The surface this nanobody covers is mostly helical, with a loop and some strand alongside, and it mixes acidic and basic side chains with aromatic and aliphatic ones. It belongs to a DNA-binding protein from Fusobacterium.

Target: MDNKNKRSGRKTGKITVGMNHEEYIFYKLSRLSKVDKKLARAMVRDLGVWTSPKKAAAYLTKYVSTIYEKINSKEIFAKKVGNKYLILTESLVLLLEGIDN

Starting nanobody: QVQLVESGGGVVQTGDSLMLSCTVSGHIDGLYIVGWFRQTPRKQREFVAAIRWSTGYAIYGNSVKGRFTVSRDNAKNMVYLRMNSLKPEDTAVYFCAVHDDLGLLPESPEDYDYWGQGTQVTVSS

Backbone model:
């Protein structure tokens, strides 16, 4: 019926128009394979539901600056609490999405 | 597995507020969605509200928007449904349920994997 729950979004292919960052991240997570969803759950088990850029970088074997770049580009979800970022751990799997075997 | 226990139901008057609680226990990694549904005799379960445990993001059914609020308490492993401005039409058995998957918040009962036993809410005029 009324599938316009946003200003301009119509269908799944273009639903990011008018979608806030949190909604976009969870849309992306909903489309993960079962294997990648299990990986996301494993990351949460290891790091907790929220983690820091330093812990995320160490876990993924990345520079902390790379994690900050991904926060700024909105490729992962983070909230700023005071002067620090807390990263939604499950969103870190999106940095690994599409890795070929 | 996951066990759900609702509490807080009772008899109230039109215009009153009531808060339901859902205790979620069992195998929990924090990556689940809790939904609230309600059912009257001889009717299908109606979607009331849902909340993503990890972020607290919530959605509401059209009949309860602006009157009901869903929230969670991480320390107590509880989800709450605060029902304000209650009407006789809100009389139902209220169920909490868990969708154990990542992503969007489903509104269909078929998408929920675990269910509580329900708690009766009765709103008298």
């Amino acid at each position: 019926m009324d599938n316009k729950n946003k200003r301009s979004g119509r269908k799944t292919g273009k639903i990011t128009v008018g979608m806030n960052h949190e909604e976009y991240i969870f849309y992306k997570l909903s489309r993960l394979s079962k294997v990648d969803k299990k990986l996301a759950r494993a990351m949460v088990r290891d790091l907790g539901v929220w983690t820091s850029p330093k812990k995320a970088a160490a876990y993924l074997t990345k520079y902390v600056s790379t994690i900050y770049e991904k926060i700024n580009s909105k490729e992962i979800f983070a909230k700023k609490v005071g002067n620090k970022y807390l990263i939604l751990t499950e969103s870190l799997v999106l940095l690994l999405e599409g890795i070929d075997n | 597995q996951v066990q759900l226990v609702e509490s807080g139901g009772g008899v109230v008057q039109t215009g009153d507020s009531l808060m339901l609680s859902c205790t979620v226990s069992g195998h929990i990694d924090g990556l689940y969605i809790v939904g609230w549904f309600r059912q009257t005799p001889r009717k299908q379960r109606e979607f009331v509200a849902a909340i993503r445990w990890s972020t607290g993001y919530a959605i509401y059914g059209n009949s309860v928007k602006g009157r009901f609020t869903v929230s969670r308490d991480n320390a107590k492993n509880m989800v709450y449904l605060r029902m304000n401005s209650l009407k006789p039409e809100d009389t139902a058995v209220y169920f909490c349920a868990v969708h154990d998957d990542l992503g969007l918040l489903p509104e269909s009962p078929e998408d929920y994997d675990y269910w509580g036993q329900g708690t009766q809410v009765t709103v008298s005029s």

All structures and binding effects here come from computer prediction, and none has been measured in the lab. Residues are numbered straight along each chain, without an antibody numbering scheme.

At the start, the binder's CDR1 lies against the target's Arg41, Val44 and Glu90. CDR2 covers the area around Glu22, Phe26 and Trp50, and CDR3 reaches Tyr27, Lys37 and Arg41. Each mutant is built from and compared with the parent sequence, meaning the best design so far, and its swaps carry forward only if it becomes the new parent.

## Ser54→Asn

The binder's Ser54, in CDR2, has a backbone hydrogen bond with the target's Trp50. Swap in Asn and you get a weaker predicted binder. Asn54 touches Val49 and hydrogen-bonds to Glu90, but the Trp50 bond is gone. The larger side chain may sit less comfortably beside this target loop.

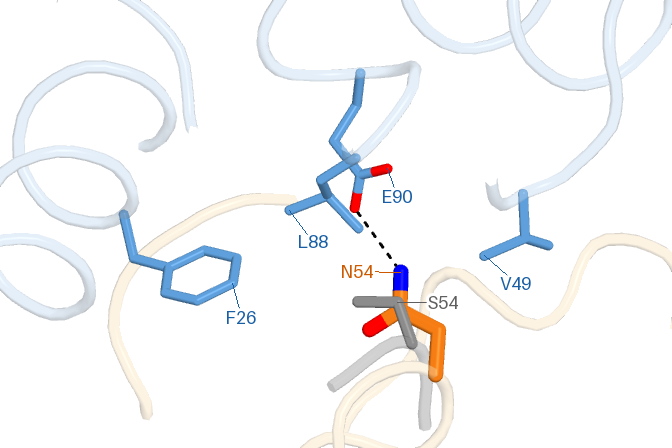
Ser54→Asn near the target's Phe26, Val49, Leu88 and Glu90, with the old side chain gray, the new one orange and target residues blue. Only one of the repeated predictions is pictured each time, with dashes for its possible hydrogen bonds; the text counts only contacts that most of the models share.

## Leu31→Pro

In CDR1, Leu31 rests against the target's Arg41, Val44 and Glu90, with a backbone hydrogen bond to Arg41. Following Leu31→Pro, the binder is expected to hold the target less tightly. Proline keeps that bond but no longer nestles against Arg41. The binder's Asp29 also loses its Arg41 salt bridge, though its Arg52 gains one with Glu22. The short, rigid ring probably covers this patch less well.

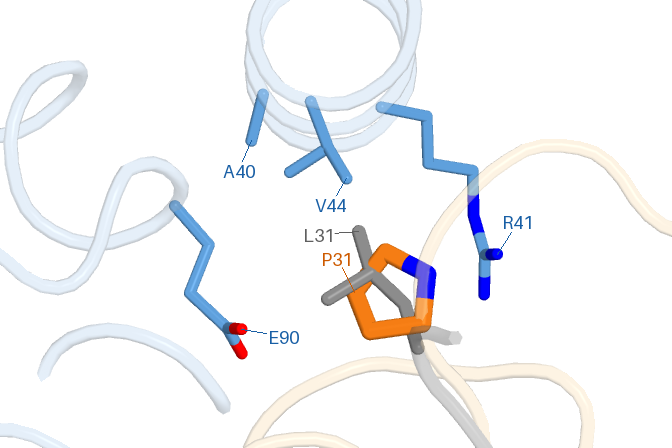
Leu31→Pro with the target's Ala40, Arg41, Val44 and Glu90.

## Leu31→Ile

The same leucine, against the target's Arg41, Val44 and Glu90, now becomes its isomer. Leu31→Ile improves predicted binding, and this mutant becomes the parent sequence. Ile31 keeps the same partners, while the binder's Arg52 gains a salt bridge to Glu22 and its Leu102 reaches Glu90. Branching nearer the backbone may settle the loops slightly differently, but proline gained that bridge too, so it can't be the whole explanation.

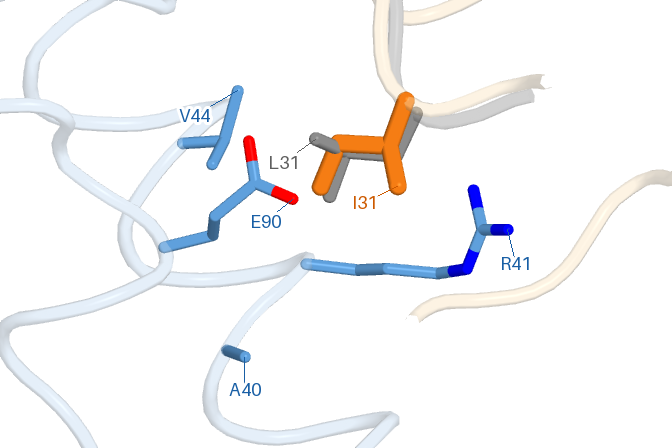
Leu31→Ile with the target's Ala40, Arg41, Val44 and Glu90.

## Ile31→Arg and Leu102→Trp

Ile31 covers the target's Arg41, Val44 and Glu90, and CDR3's Leu102 touches the target's Leu29, Lys37 and Glu90. Under these swaps, the modelled interface becomes much weaker. Trp102 spreads onto Phe26, Ala40 and Arg41 and hydrogen-bonds to Glu90. However, Arg31 puts a positive charge beside the target's Arg41, which loses its salt bridges to the binder's Asp29 and Asp100. Repulsion is plausible, though the bulky tryptophan could share the blame.

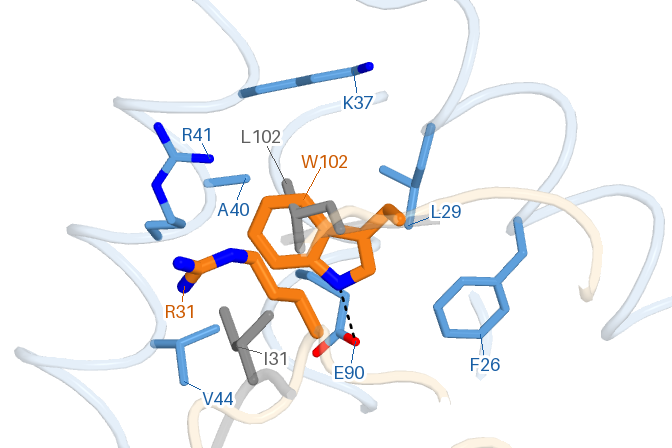
Ile31→Arg and Leu102→Trp among the target's Phe26, Leu29, Lys37, Arg41, Val44 and Glu90.

## Thr55→Val

CDR2's Thr55 hydrogen-bonds to the target's Glu22 and touches Phe26 and Leu88. The Thr55→Val variant is predicted to bind far less tightly than the parent sequence. Val55 meets Phe26, Trp50 and Leu88, but the binder shifts and its Arg52 loses the Glu22 salt bridge. Valine is nearly threonine's shape with a methyl replacing the hydroxyl, so the missing hydrogen bond is the likely cause.

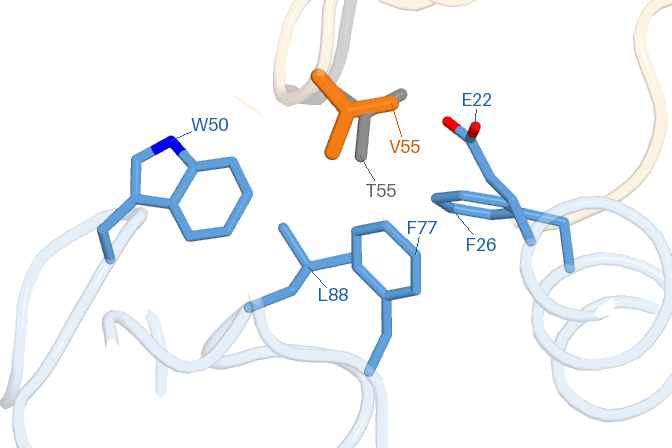
Thr55→Val, with the old binder overlaid on the new pose, near the target's Glu22, Phe26, Trp50 and Leu88.

## Arg52→Trp

Arg52, also in CDR2, forms a salt bridge with the target's Glu22 and lies against Phe26. Swap in Trp and the binder ends up much weaker in the prediction. There is no trustworthy placement to read new contacts from. Tryptophan could in principle suit Phe26, but it has no charge to offer Glu22.

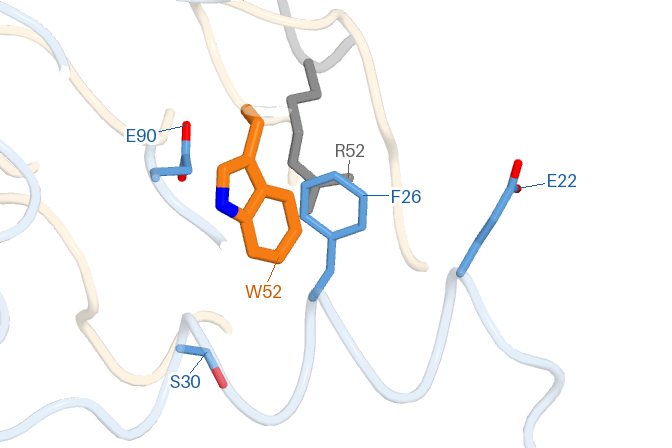
Arg52→Trp with the target's Glu22, Phe26, Ser30 and Glu90.

## Leu102→Ile

The binder's Leu102 touches the target's Leu29, Lys37 and Glu90. Following Leu102→Ile, the binder is predicted to grip more tightly, making this the new parent sequence. Ile102 gives up Glu90, keeps the other partners and adds a backbone hydrogen bond with Lys37. Its shape probably lets the loop settle against the target's leucine and the hydrocarbon stem of the lysine.

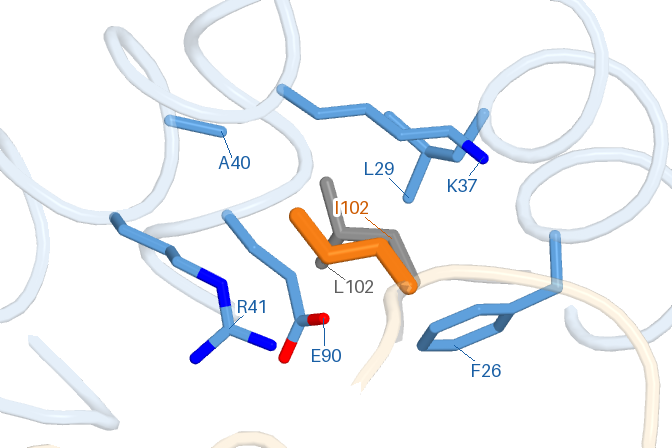
Leu102→Ile with the target's Leu29, Lys37, Ala40, Arg41 and Glu90.

## Tyr57→His

CDR2's Tyr57 lies across the target's Glu22 and Glu23, hydrogen-bonding to the latter. Tyr57→His has essentially no effect on computed binding, so tyrosine stays. His57 touches only Glu22, which suggests the Glu23 bond adds little.

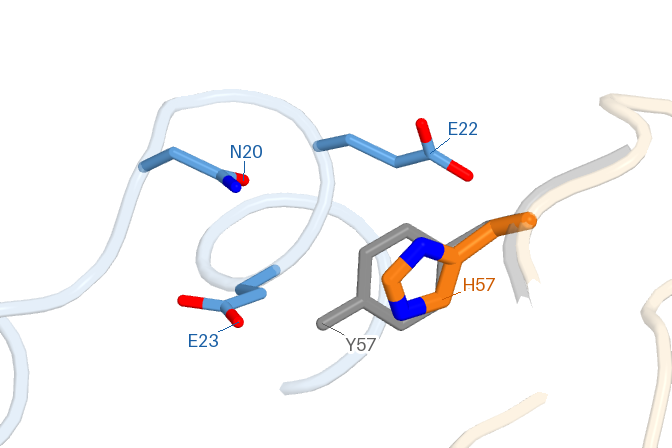
Tyr57→His with the target's Asn20, Glu22 and Glu23.

## Arg52→His and Asp101→Ser

Both old residues form salt bridges, Arg52 with the target's Glu22 and CDR3's Asp101 with Lys37. Under these swaps, the predicted interface becomes far weaker. The binder can't be placed reliably, so its new contacts are unknown. Removing charge pairs on two loops at once is a likely cause, but their shares can't be separated.

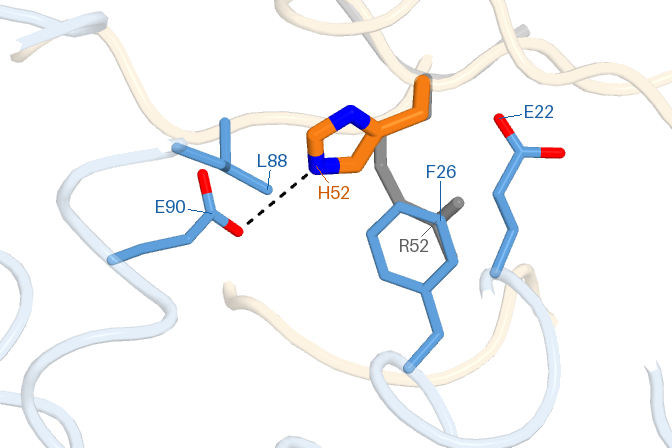
Arg52→His with the target's Glu22, Phe26, Leu88 and Glu90.

## Asp29→Gly and Asp101→Asn

The binder's Asp29, in CDR1, pairs with the target's Arg41, and Asp101 pairs with Lys37. This double mutant is expected to bind much less tightly than the parent sequence. Gly29 makes no lasting contact, and Asn101 only grazes Lys37 and Arg41. Hydrogen bonds from the binder's Ser54 to Glu90 and Ile102 to Lys37 also disappear. The basic patch probably suffers from losing both acids with nothing to replace them.

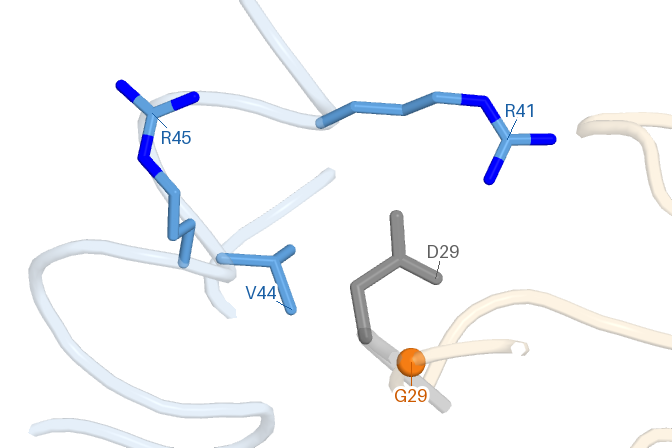
Asp29→Gly with the target's Arg41, Val44 and Arg45.

## Asp29→Leu and Tyr57→Ser

Asp29 again starts paired with the target's Arg41, while Tyr57 spans Glu22 and Glu23. Swap in Leu and Ser respectively and you get a stronger predicted binder, which takes over as the parent sequence.

The binder's Leu29 lies against Arg41, Val44 and Arg45, Ser57 hydrogen-bonds to Glu22, and Ile31 now reaches Val49. Meanwhile, the binder's Thr55 leaves Phe26 and Leu88, and Ser54 loses its Glu90 bond. Arginines have long hydrocarbon stems, so a leucine covering them may outweigh a salt bridge, though neither swap is tested alone.

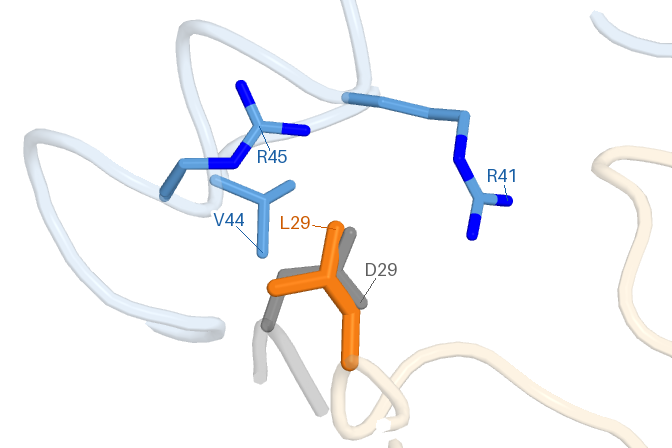
Asp29→Leu with the target's Arg41, Val44 and Arg45.

## Ile31→Leu and Thr55→Val

Ile31 touches the target's Arg41, Val44, Val49 and Glu90, while Thr55 hydrogen-bonds to Glu22 and touches Trp50. Following these swaps, the binder is modelled as holding on far less tightly. Leu31 misses Val49, and Val55 gains Phe26 but cannot hydrogen-bond to Glu22. The binder's Asp100 picks up a backbone bond with Arg41. Given the earlier valine result, the lost hydroxyl is the main suspect.

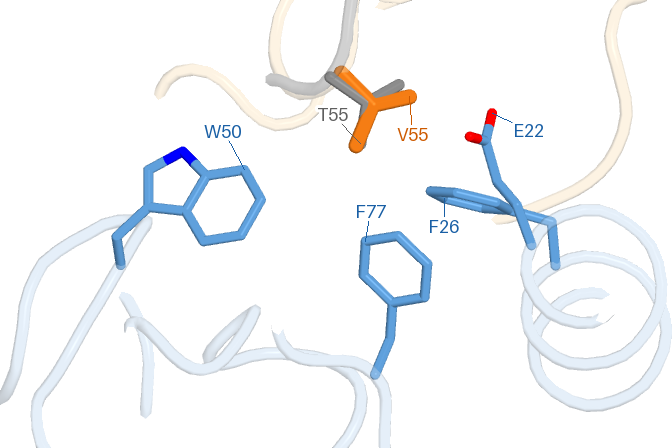
Thr55→Val with the target's Glu22, Phe26, Trp50 and Phe77.

## Arg52→Gly

Arg52 still pairs with the target's Glu22 and leans on Phe26. Arg52→Gly severely impairs predicted binding, and again no dependable pose emerges. Since a large aromatic and no side chain at all both fare badly, the site probably needs arginine's combination of reach and charge.

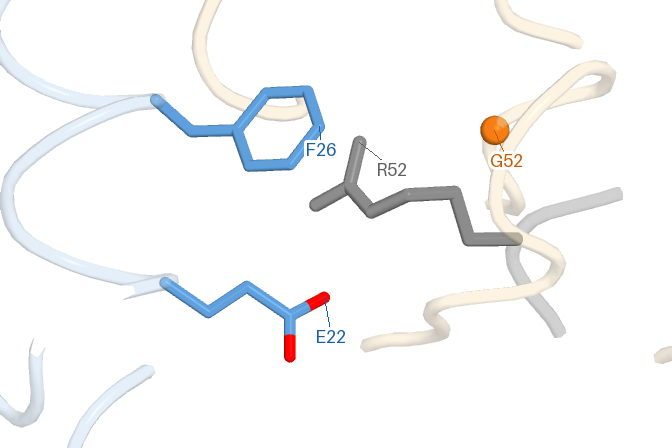
Arg52→Gly with the target's Glu22 and Phe26.

## Ile102→Gln

Ile102 sits against the target's Leu29 and Lys37, with a backbone hydrogen bond to the lysine. Under Ile102→Gln, the computed interface becomes much weaker. Gln102 keeps the leucine contact and hydrogen-bonds to Lys37's backbone, but no longer lies snugly against that residue. The binder's Ile31 also loses Val49. A polar amide seems a poor substitute for hydrocarbon here.

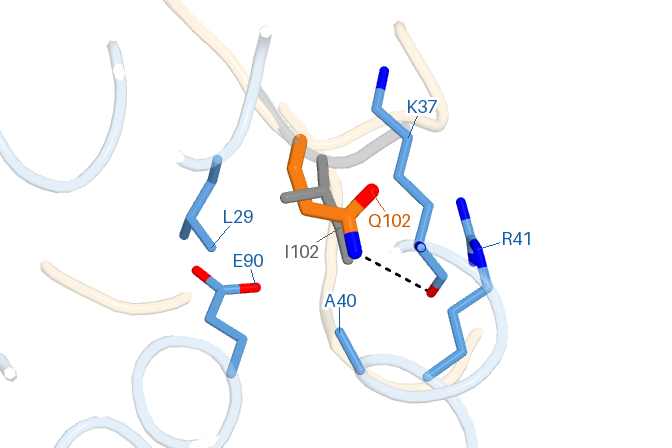
Ile102→Gln with the target's Leu29, Lys37, Ala40, Arg41 and Glu90.

## Ile31→Leu

Ile31, against the target's Arg41, Val44, Val49 and Glu90, now reverts on its own. The Ile31→Leu variant is predicted to bind about as tightly as the parent sequence, which keeps isoleucine. Only the Val49 contact is lost. Isoleucine's earlier advantage therefore seems to depend on its surroundings, and Val55 likely caused the drop when these swaps came together.

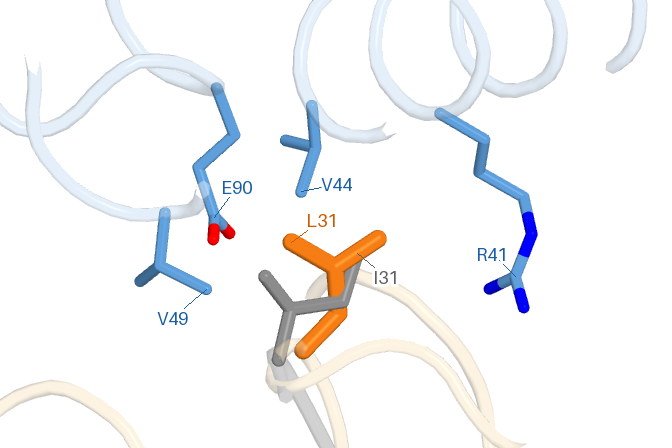
Ile31→Leu with the target's Arg41, Val44, Val49 and Glu90.

## Ile102→Val

Ile102's partners remain the target's Leu29 and Lys37. Swap in Val and the binder ends up weaker in the model. Val102 keeps the leucine contact and the backbone hydrogen bond but loses the close fit against Lys37. Being a carbon shorter, it probably can't fill the space.

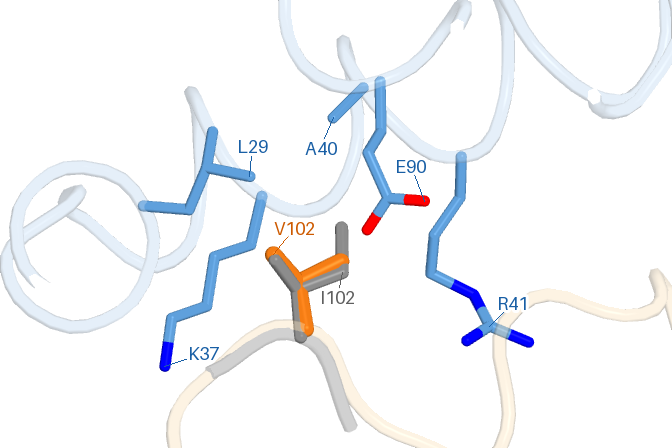
Ile102→Val with the target's Leu29, Lys37, Ala40, Arg41 and Glu90.

## Ser57→Gly

Ser57 hydrogen-bonds to the target's Glu22. Following Ser57→Gly, the binder is expected to bind about as tightly as before, so serine stays. Gly57 only brushes Glu22, while the binder's Thr55 regains Leu88. This position seems tolerant, hinting that the binder's Leu29 mattered more in their joint gain.

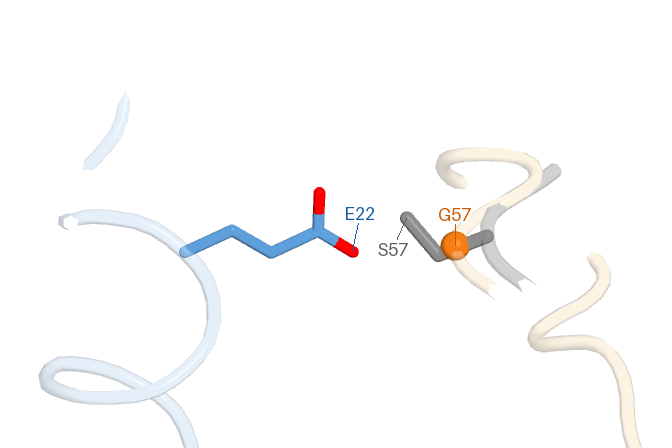
Ser57→Gly beside the target's Glu22.

## Ile31→Met and Thr55→Ile

Ile31 covers the target's Arg41, Val44, Val49 and Glu90, and Thr55 touches Trp50 while hydrogen-bonding to Glu22. Introduced together, these swaps impair predicted binding. Met31 misses Val49, and Ile55 gains Phe26 but forfeits the hydrogen bond. That fits a need for the hydroxyl, although methionine's share is unknown and the contacts don't explain why the drop is milder than with valine.

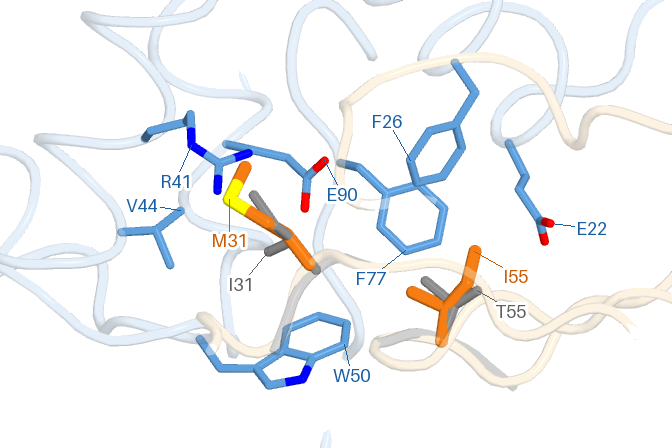
Ile31→Met and Thr55→Ile among the target's Glu22, Phe26, Arg41, Val44, Trp50 and Glu90.

## Ser54→Tyr and Leu104→Gly

Ser54 now only skims the target's Phe26, Val49, Trp50, Leu88 and Glu90, while CDR3's Leu104 rests on Tyr27. Under these swaps, the modelled interface becomes far weaker. Tyr54 touches Val49, and Gly104 scarcely reaches Phe26 and Ser30. The binder's Ile31 loses Arg41, Val44 and Val49, although its Thr55 gains Phe26 and its Asp101 pairs with Arg41. Crowding by tyrosine, loss of the leucine contact, or both could be responsible.

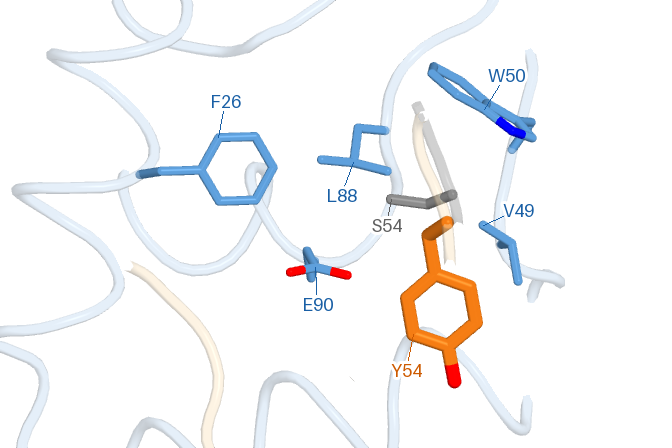
Ser54→Tyr with the target's Phe26, Val49, Trp50, Leu88 and Glu90.

## What this target wants

The best design overall carries Asp29→Leu, Leu31→Ile, Tyr57→Ser and Leu102→Ile. It is predicted to bind far better than the starting nanobody, with a confidently modelled interface.

Final nanobody: QVQLVESGGGVVQTGDSLMLSCTVSGHILGIYIVGWFRQTPRKQREFVAAIRWSTGSAIYGNSVKGRFTVSRDNAKNMVYLRMNSLKPEDTAVYFCAVHDDIGLLPESPEDYDYWGQGTQVTVSS

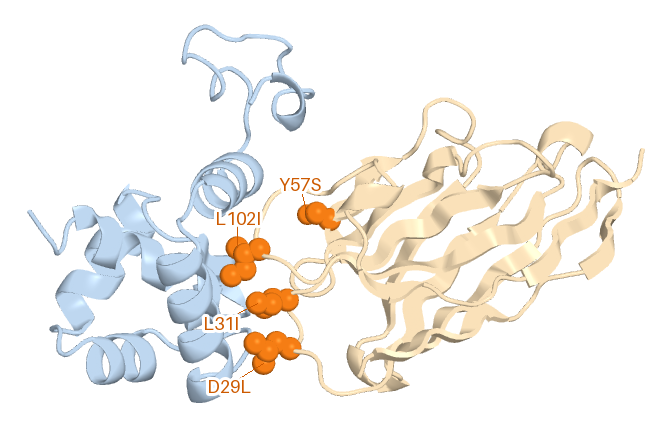
The final complex, with the target pale blue, the binder pale orange and the changed side chains as orange spheres.

The predictions favor a polar anchor in CDR2, with the binder's Arg52 and Thr55 both engaging the target's Glu22. Keep the arginine's charge and the threonine's hydroxyl. Position 54 seems best left small, while 57 tolerates varied side chains.

Over the target's Arg41, Val44 and Arg45, they favor medium aliphatic residues, with leucine at binder position 29 and isoleucine or leucine at 31. Avoid proline at 31, and be wary of positive charge there.

In CDR3, they favor isoleucine at 102 against the target's Leu29 and Lys37, where shorter or polar replacements lose ground. Asp100 paired with the target's Arg41, Asp101 with Lys37 and Leu104 on Tyr27 are sensible to retain, though none is tested alone. Above all, avoid trading the polar bonds to the target's Glu22 for extra hydrophobic contact.